User: The target is a PqqD family protein: MEHRRLRRSPDALATQVDGDIMMLVLSTGMYHSLSGVAARIWEVLETPSTLDEISARIAEEYGVSLEQCRMDTQAFLADLSRAGLVDDFA
The starting nanobody is: QVQLVEYGGGSVQAGGYLRLSCVASGSTFPISYMGWYRQAPGKERELVASIRHLDLKMYADSVKGRFTISRDNAKNTVYLQMNSLKPEDTAVYYCAAKLESDENRLYWGQGTQVTVSS

Predicted complex (target, then binder):
Amino acid sequence: MEHRRLRRSPDALATQVDGDIMMLVLSTGMYHSLSGVAARIWEVLETPSTLDEISARIAEEYGVSLEQCRMDTQAFLADLSRAGLVDDFA
Amino acid sequence: QVQLVEYGGGSVQAGGYLRLSCVASGSTFPISYMGWYRQAPGKERELVASIRHLDLKMYADSVKGRFTISRDNAKNTVYLQMNSLKPEDTAVYYCAAKLESDENRLYWGQGTQVTVSS
């Protein structure tokens, strides 16, 4: 399994609007938005983080099983990577 | 197999609003992606908005701030709230979906007409 650290892409500009996070990916010109648990994961990524670190923190904060949280977080991080919102921390 | 049916199209004046819905049926697997596309006469079909895992939402520049995508997973339904409509939004709007179990197949609805008059 990959133990890579992910970071917010420098190509993504983000701002908060009423508890939501709005993002523009400069290279694609597409706008994205996050709320709820997705927005919290984005906040955690202010510091480059691994899937396991994110999942453990979210599972504790939301009181959910670590295994289900890890699966959901992995799928979401893959979506972020495909959208150009996160990449590997060098 | 999954079938998608769009609802809520119609005619409105510029500055008005409409809410589209798209109901997915015929699938026993969760839907991982739903999106709205549109096609105006003589133009290519373009992505308008989409929603993915944990409700990651994406919007085309032309609709950002005016359109909002959302979904109800219990009903396998996706919505598009369209505010501040412009004549340039006139198009046939199509729902699209992808199943968690069949990542290589994108399913389409039949489309619903939206007409915005000045």
Where do they meet?

Advisor: The site spans a target strand around M30 to L34 and a helix carrying A75, F76, D79 and L80. Nanobody CDR2 residues K57 and Y59 pair backbone to backbone with the strand, while R52, H53, L54 and L56 lie against the helix. Numbering runs sequentially along each chain, without an antibody scheme. All structures and binding outcomes here are computed predictions, not measurements.

User: Is binding stronger or weaker with M58F?

Advisor: Much weaker, by prediction. Like methionine, phenylalanine lies against target M30 and H32, but binder D61 loses its hydrogen bond to target Y31. A rigid ring may fit poorly beside this strand.

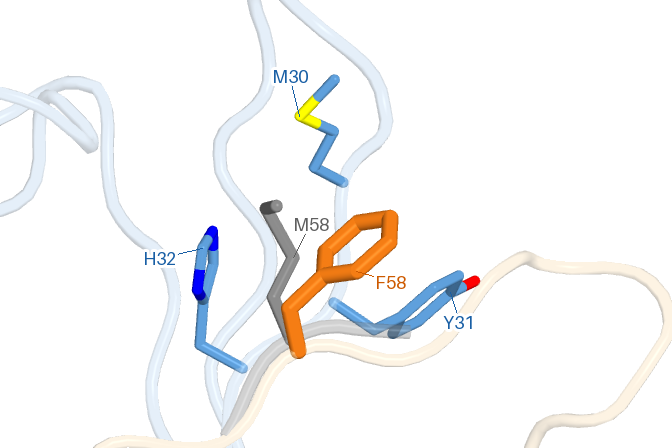
M58F, with the old side chain gray, the new one orange, and target M30, Y31 and H32 blue. Throughout, dashed lines are the polar contacts of just the one model drawn; a bond that most other predictions lack is treated as absent in the text.

User: Is R52Y with L54R favourable or unfavourable?

Advisor: It is predicted to be strongly unfavourable. Binder R52 and L54 originally touch target D79 and F76, respectively. The mutant cannot be placed reliably, so there are no new contacts to explain the loss or single out either mutation.

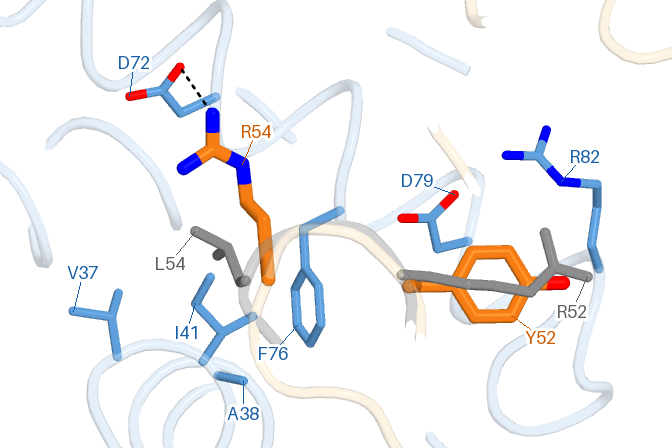
R52Y and L54R with target F76, D79 and R82.

User: Does L54H improve, impair or maintain binding?

Advisor: It is expected to impair binding severely. Its binding position is uncertain, but polar histidine may be a poor substitute for leucine against the hydrophobic ring of target F76.

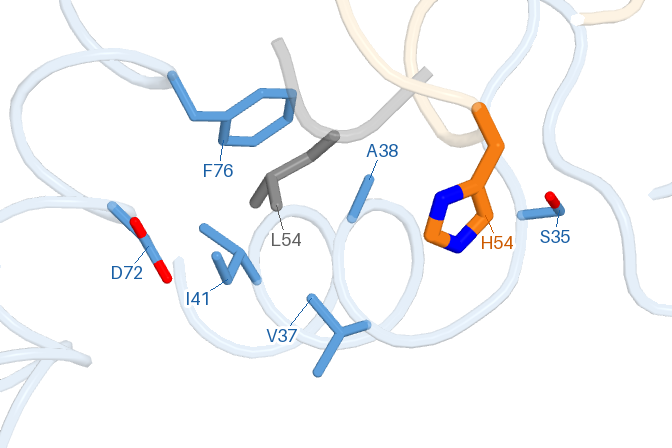
L54H laid onto the earlier design's pose, near target V37, I41 and F76.

User: Will the target be bound less tightly after H53V and L54W?

Advisor: Yes, far less tightly in the model. Valine touches target F76 but gives up histidine's contact with A75 and hydrogen bonds to D79. Tryptophan reaches beyond target F76 to V37, I41, D72 and T73, and binder R52 gains a salt bridge to target D79. The lost hydrogen bonds may outweigh these gains, though neither mutation is isolated.

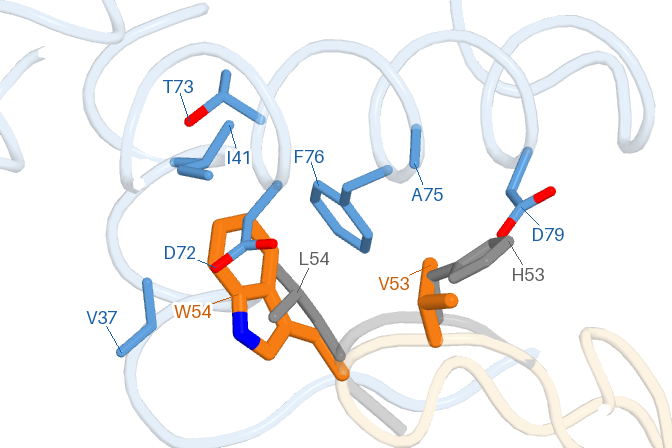
H53V and L54W with target V37, I41, F76 and D79.

User: How do L54F and Y59F affect binding strength?

Advisor: Predicted strength is about unchanged, so the starting design remains the current lead. F54 keeps leucine's contact with target F76 and adds V37, I41 and D72, without evident benefit. F59 keeps the backbone hydrogen bond to target Y31, which needs no tyrosine hydroxyl.

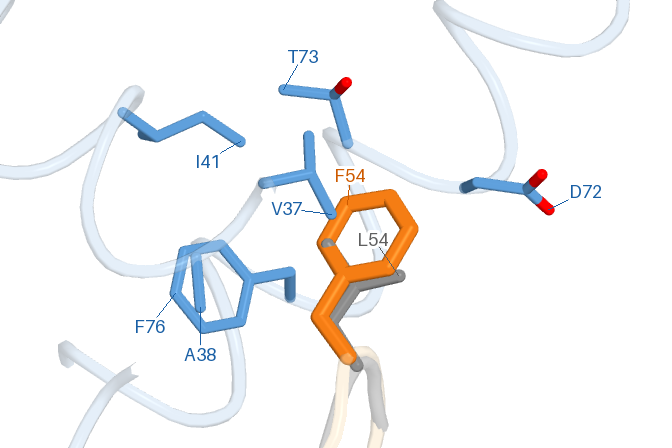
L54F with target V37, I41, D72 and F76.

User: Is Y33E with K57R likely to be harmful?

Advisor: No, it is predicted to help, and this mutant becomes the current lead. R57 retains the backbone bond to target S33 and adds a hydrogen bond to S35. Binder R52 gains a salt bridge to target D79, while binder D61 loses its bond to target Y31. Binder position 33 makes no persistent contact before or after, but an indirect contribution remains possible.

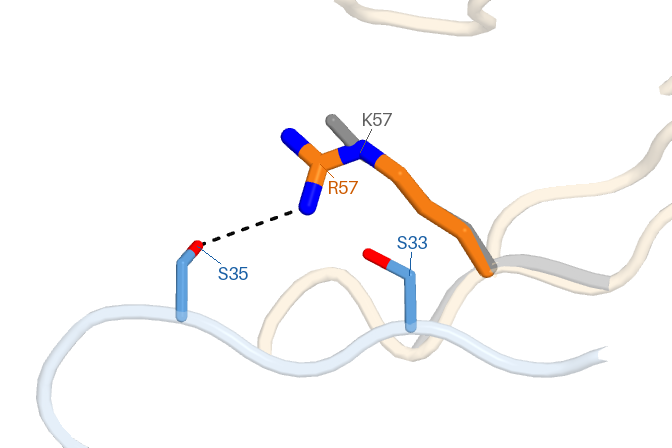
K57R with target S33 and S35.

User: Is the L56Y mutant a stronger or weaker binder?

Advisor: Neither; it is computed to be about equal, and leucine stays. Tyrosine preserves the contacts with target L34, F76, D79 and L80 and adds a hydrogen bond to H32. Binder H53, however, loses its packing and backbone bond with target D79, which may cancel the gain.

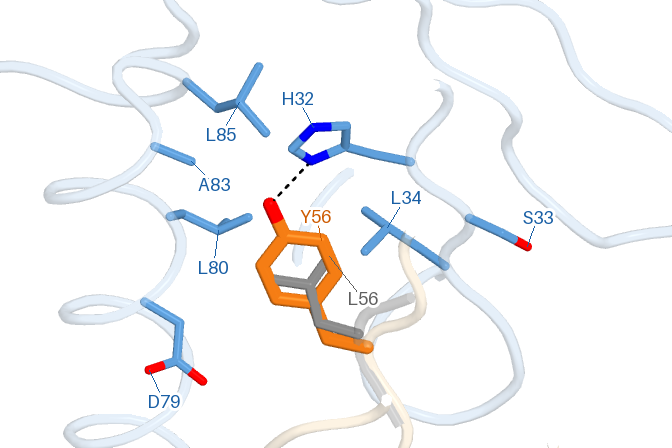
L56Y with target H32, L34, D79 and L80.

User: Would you call M58S favourable or unfavourable?

Advisor: Favourable in the prediction, and it joins the current lead. Methionine rests against target M30 and H32, whereas serine leaves M30 and hydrogen-bonds to H32. A small polar side chain seems to suit this spot, even though binder R52 loses its salt bridge and binder L56 its contact with target F76. R52 is also no longer near the like charge of target R82.

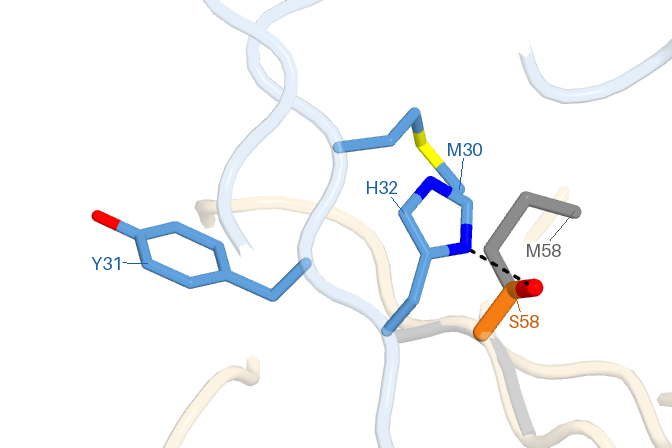
M58S with target M30, Y31 and H32.

User: Should R105I improve, impair or maintain binding?

Advisor: It is expected to maintain binding and is not carried forward. Neither arginine nor isoleucine at this CDR3 position touches the target consistently, which probably explains why removing the charge matters so little.

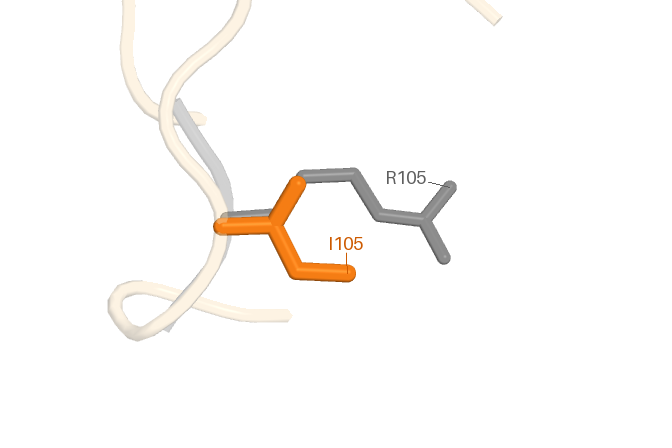
R105I, with no target residue close enough to be drawn.

User: Does L54F alone loosen the hold on the target?

Advisor: No, modelled binding is about equally tight, and L54 stays. The ring again extends from target F76 to V37, I41 and D72. This patch seems to accommodate a larger hydrophobic group without rewarding it.

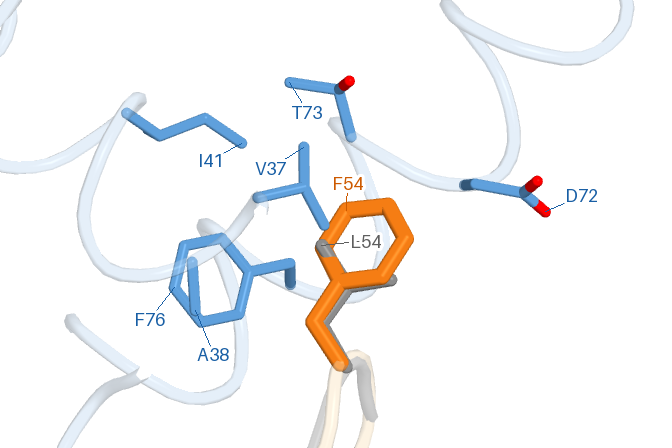
L54F beside target V37, I41, D72 and F76.

User: What is the impact of H53V with Y59F?

Advisor: Predicted binding strength decreases. Valine still touches target A75 and F76 but loses histidine's hydrogen bonds to D79, and binder S58 no longer rests against target H32. F59 keeps its backbone bond to target Y31. Since Y59F also appears in an earlier neutral mutant, H53V is the likelier cause.

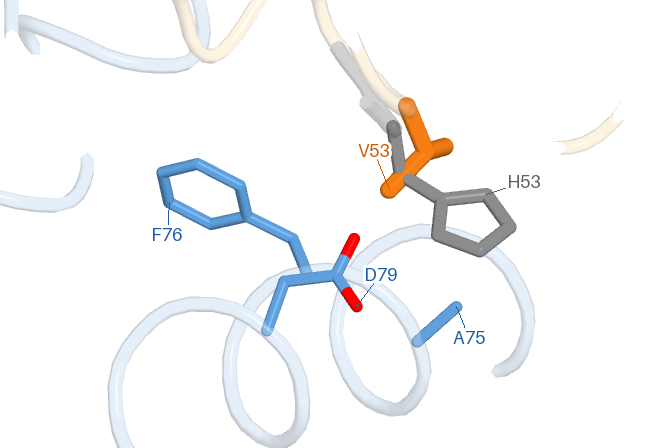
H53V with target A75, F76 and D79.

User: Are R52H and Y59R likely to harm binding?

Advisor: Yes, the predicted harm is large. In the current lead, R52 lies against target D79 and Y59 pairs with the backbone of target Y31. The mutant has no trustworthy docked arrangement, so contacts cannot show which mutation is responsible.

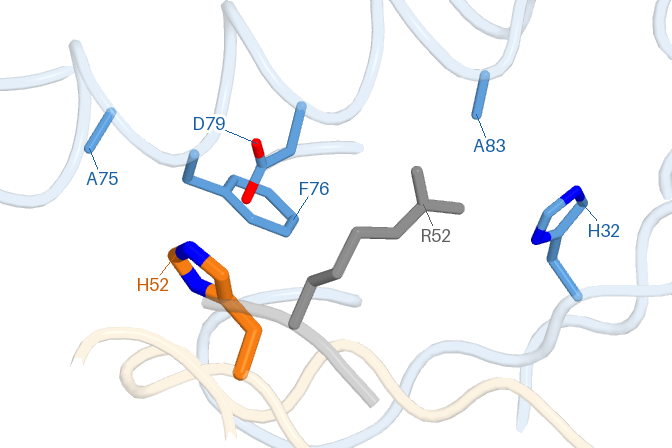
R52H with target H32, F76 and D79.

User: Stronger or weaker with L54F and D55Y?

Advisor: Far weaker, the prediction says. D55 only grazes target S33, whereas Y55 settles against target A38 and F76 and hydrogen-bonds to D79. Residue 54 leaves target F76 and just brushes S35, while binder H53 loses contact with target A75 and F76 and its backbone bond to D79. As L54F alone is neutral, the tyrosine probably displaces its neighbours in the loop.

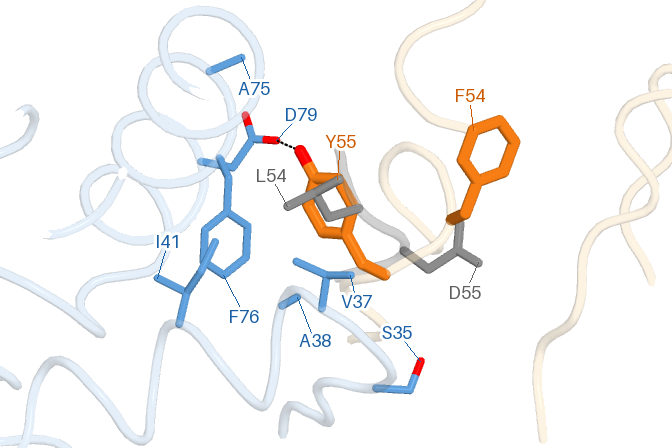
L54F and D55Y with target S35, A38, F76 and D79.

User: Is S58Y favourable or unfavourable for binding?

Advisor: Highly unfavourable, as modelled. Tyrosine touches target M30 and H32 but loses serine's hydrogen bond to H32. Together with M58F, this suggests that aromatic rings are too bulky here, even with a hydroxyl attached.

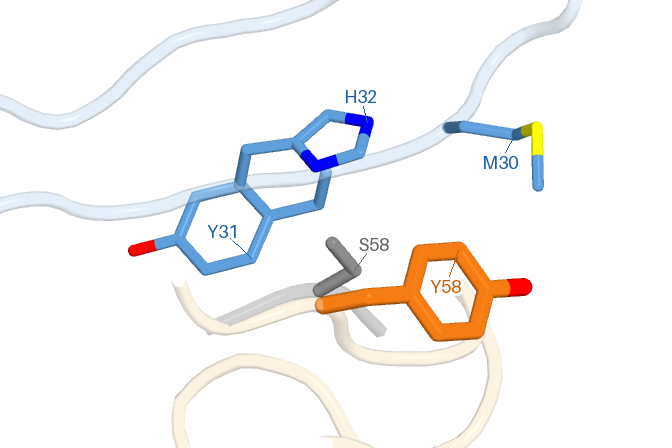
S58Y with target M30, Y31 and H32.

User: Do L54W and Y59F improve, impair or maintain binding?

Advisor: They are predicted to maintain it, and neither is adopted. Tryptophan adds target V37, I41, D72 and T73 to leucine's F76 contact, and F59 preserves the backbone pairing. This tolerance points toward H53V as the problem in the earlier H53V and L54W mutant, although the backgrounds differ.

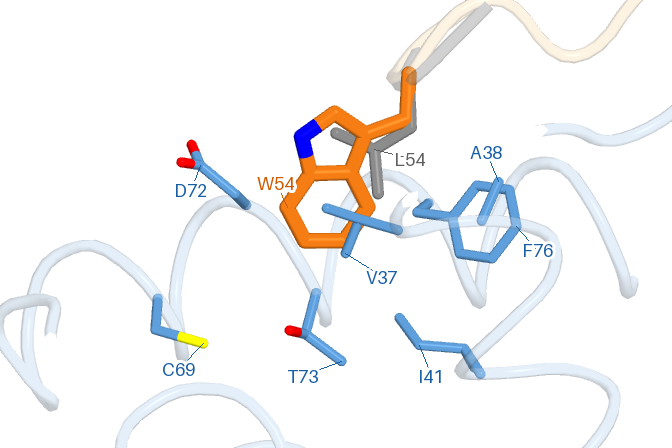
L54W with target V37, I41, D72, T73 and F76.

User: Will R57K and S58M leave the target less tightly bound?

Advisor: Yes, computed binding is less tight when both starting residues return. Lysine keeps the backbone bond to target S33, while methionine regains target M30 but loses the hydrogen bond to H32. That agrees with the benefit of M58S alone and leaves the contribution of R57K unresolved.

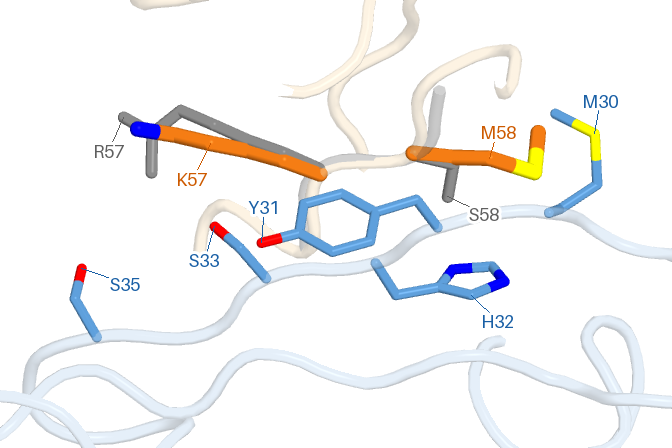
R57K and S58M with target M30, H32, S33 and S35.

User: What do R52T and L54Q do to binding strength?

Advisor: It decreases in the prediction. Threonine keeps arginine's contact with target D79 and adds a hydrogen bond, and glutamine touches target A75 as well as F76. Binder H53, however, loses its contacts with target A75 and F76 and its backbone bond to D79. Disturbing H53 may be the cost, but either mutation could cause it.

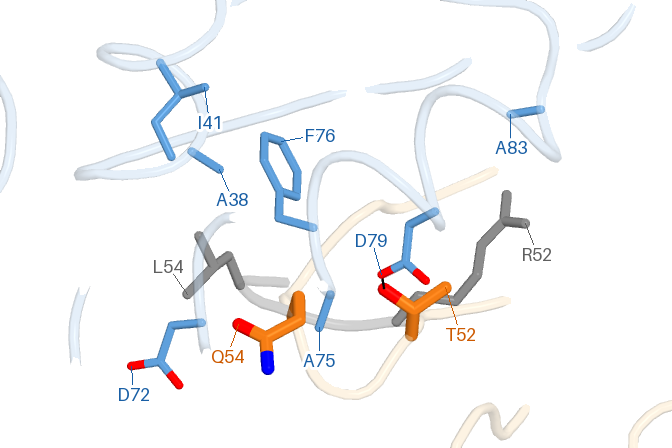
R52T and L54Q with target A75, F76 and D79.

User: Which design is best overall?

Advisor: The nanobody carrying Y33E, K57R and M58S. It is predicted to bind far better than the start, with a confidently modelled interface. Its sequence is: QVQLVEYGGGSVQAGGYLRLSCVASGSTFPISEMGWYRQAPGKERELVASIRHLDLRSYADSVKGRFTISRDNAKNTVYLQMNSLKPEDTAVYYCAAKLESDENRLYWGQGTQVTVSS

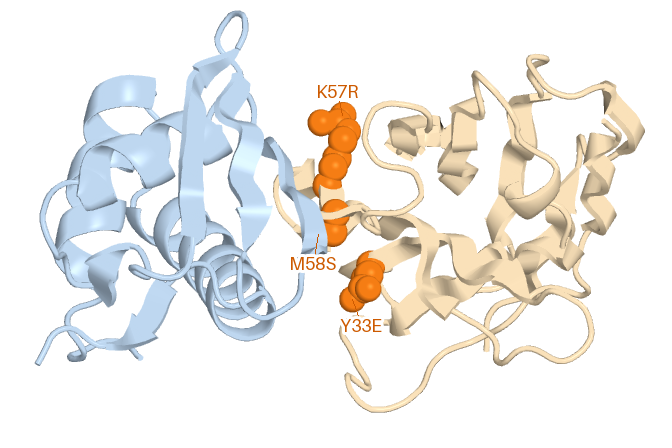
The final complex, with the target pale blue, the binder pale orange, and the side chains changed by Y33E, K57R and M58S as orange spheres.

User: What does this target want from a binder?

Advisor: The predictions favour a CDR2 that engages both strand and helix. Along the strand, binder positions 57 and 59 pair with the backbones of target S33 and Y31, with binder D61 and K64 also resting on Y31. Position 58 does best with a small serine that hydrogen-bonds to target H32. Arginine at 57 is favoured together with Y33E, though their effects are not separated and its bond to target S35 is absent from the final model.

At the helix, the predictions favour keeping binder H53 hydrogen-bonded to target D79, with binder R52 alongside. Position 54 suits a hydrophobic side chain against target F76, and position 56 one against target L34 and L80. Leucine is enough at both.

They argue against aromatic rings at 58, histidine at 54 and probably valine at 53 or tyrosine at 55. Replacing R52, or putting arginine or glutamine at 54 or arginine at 59, also fares poorly, but only paired mutations support those warnings. Extra contacts alone do not reliably improve predicted binding, especially when they come at the expense of binder H53's hold on target D79.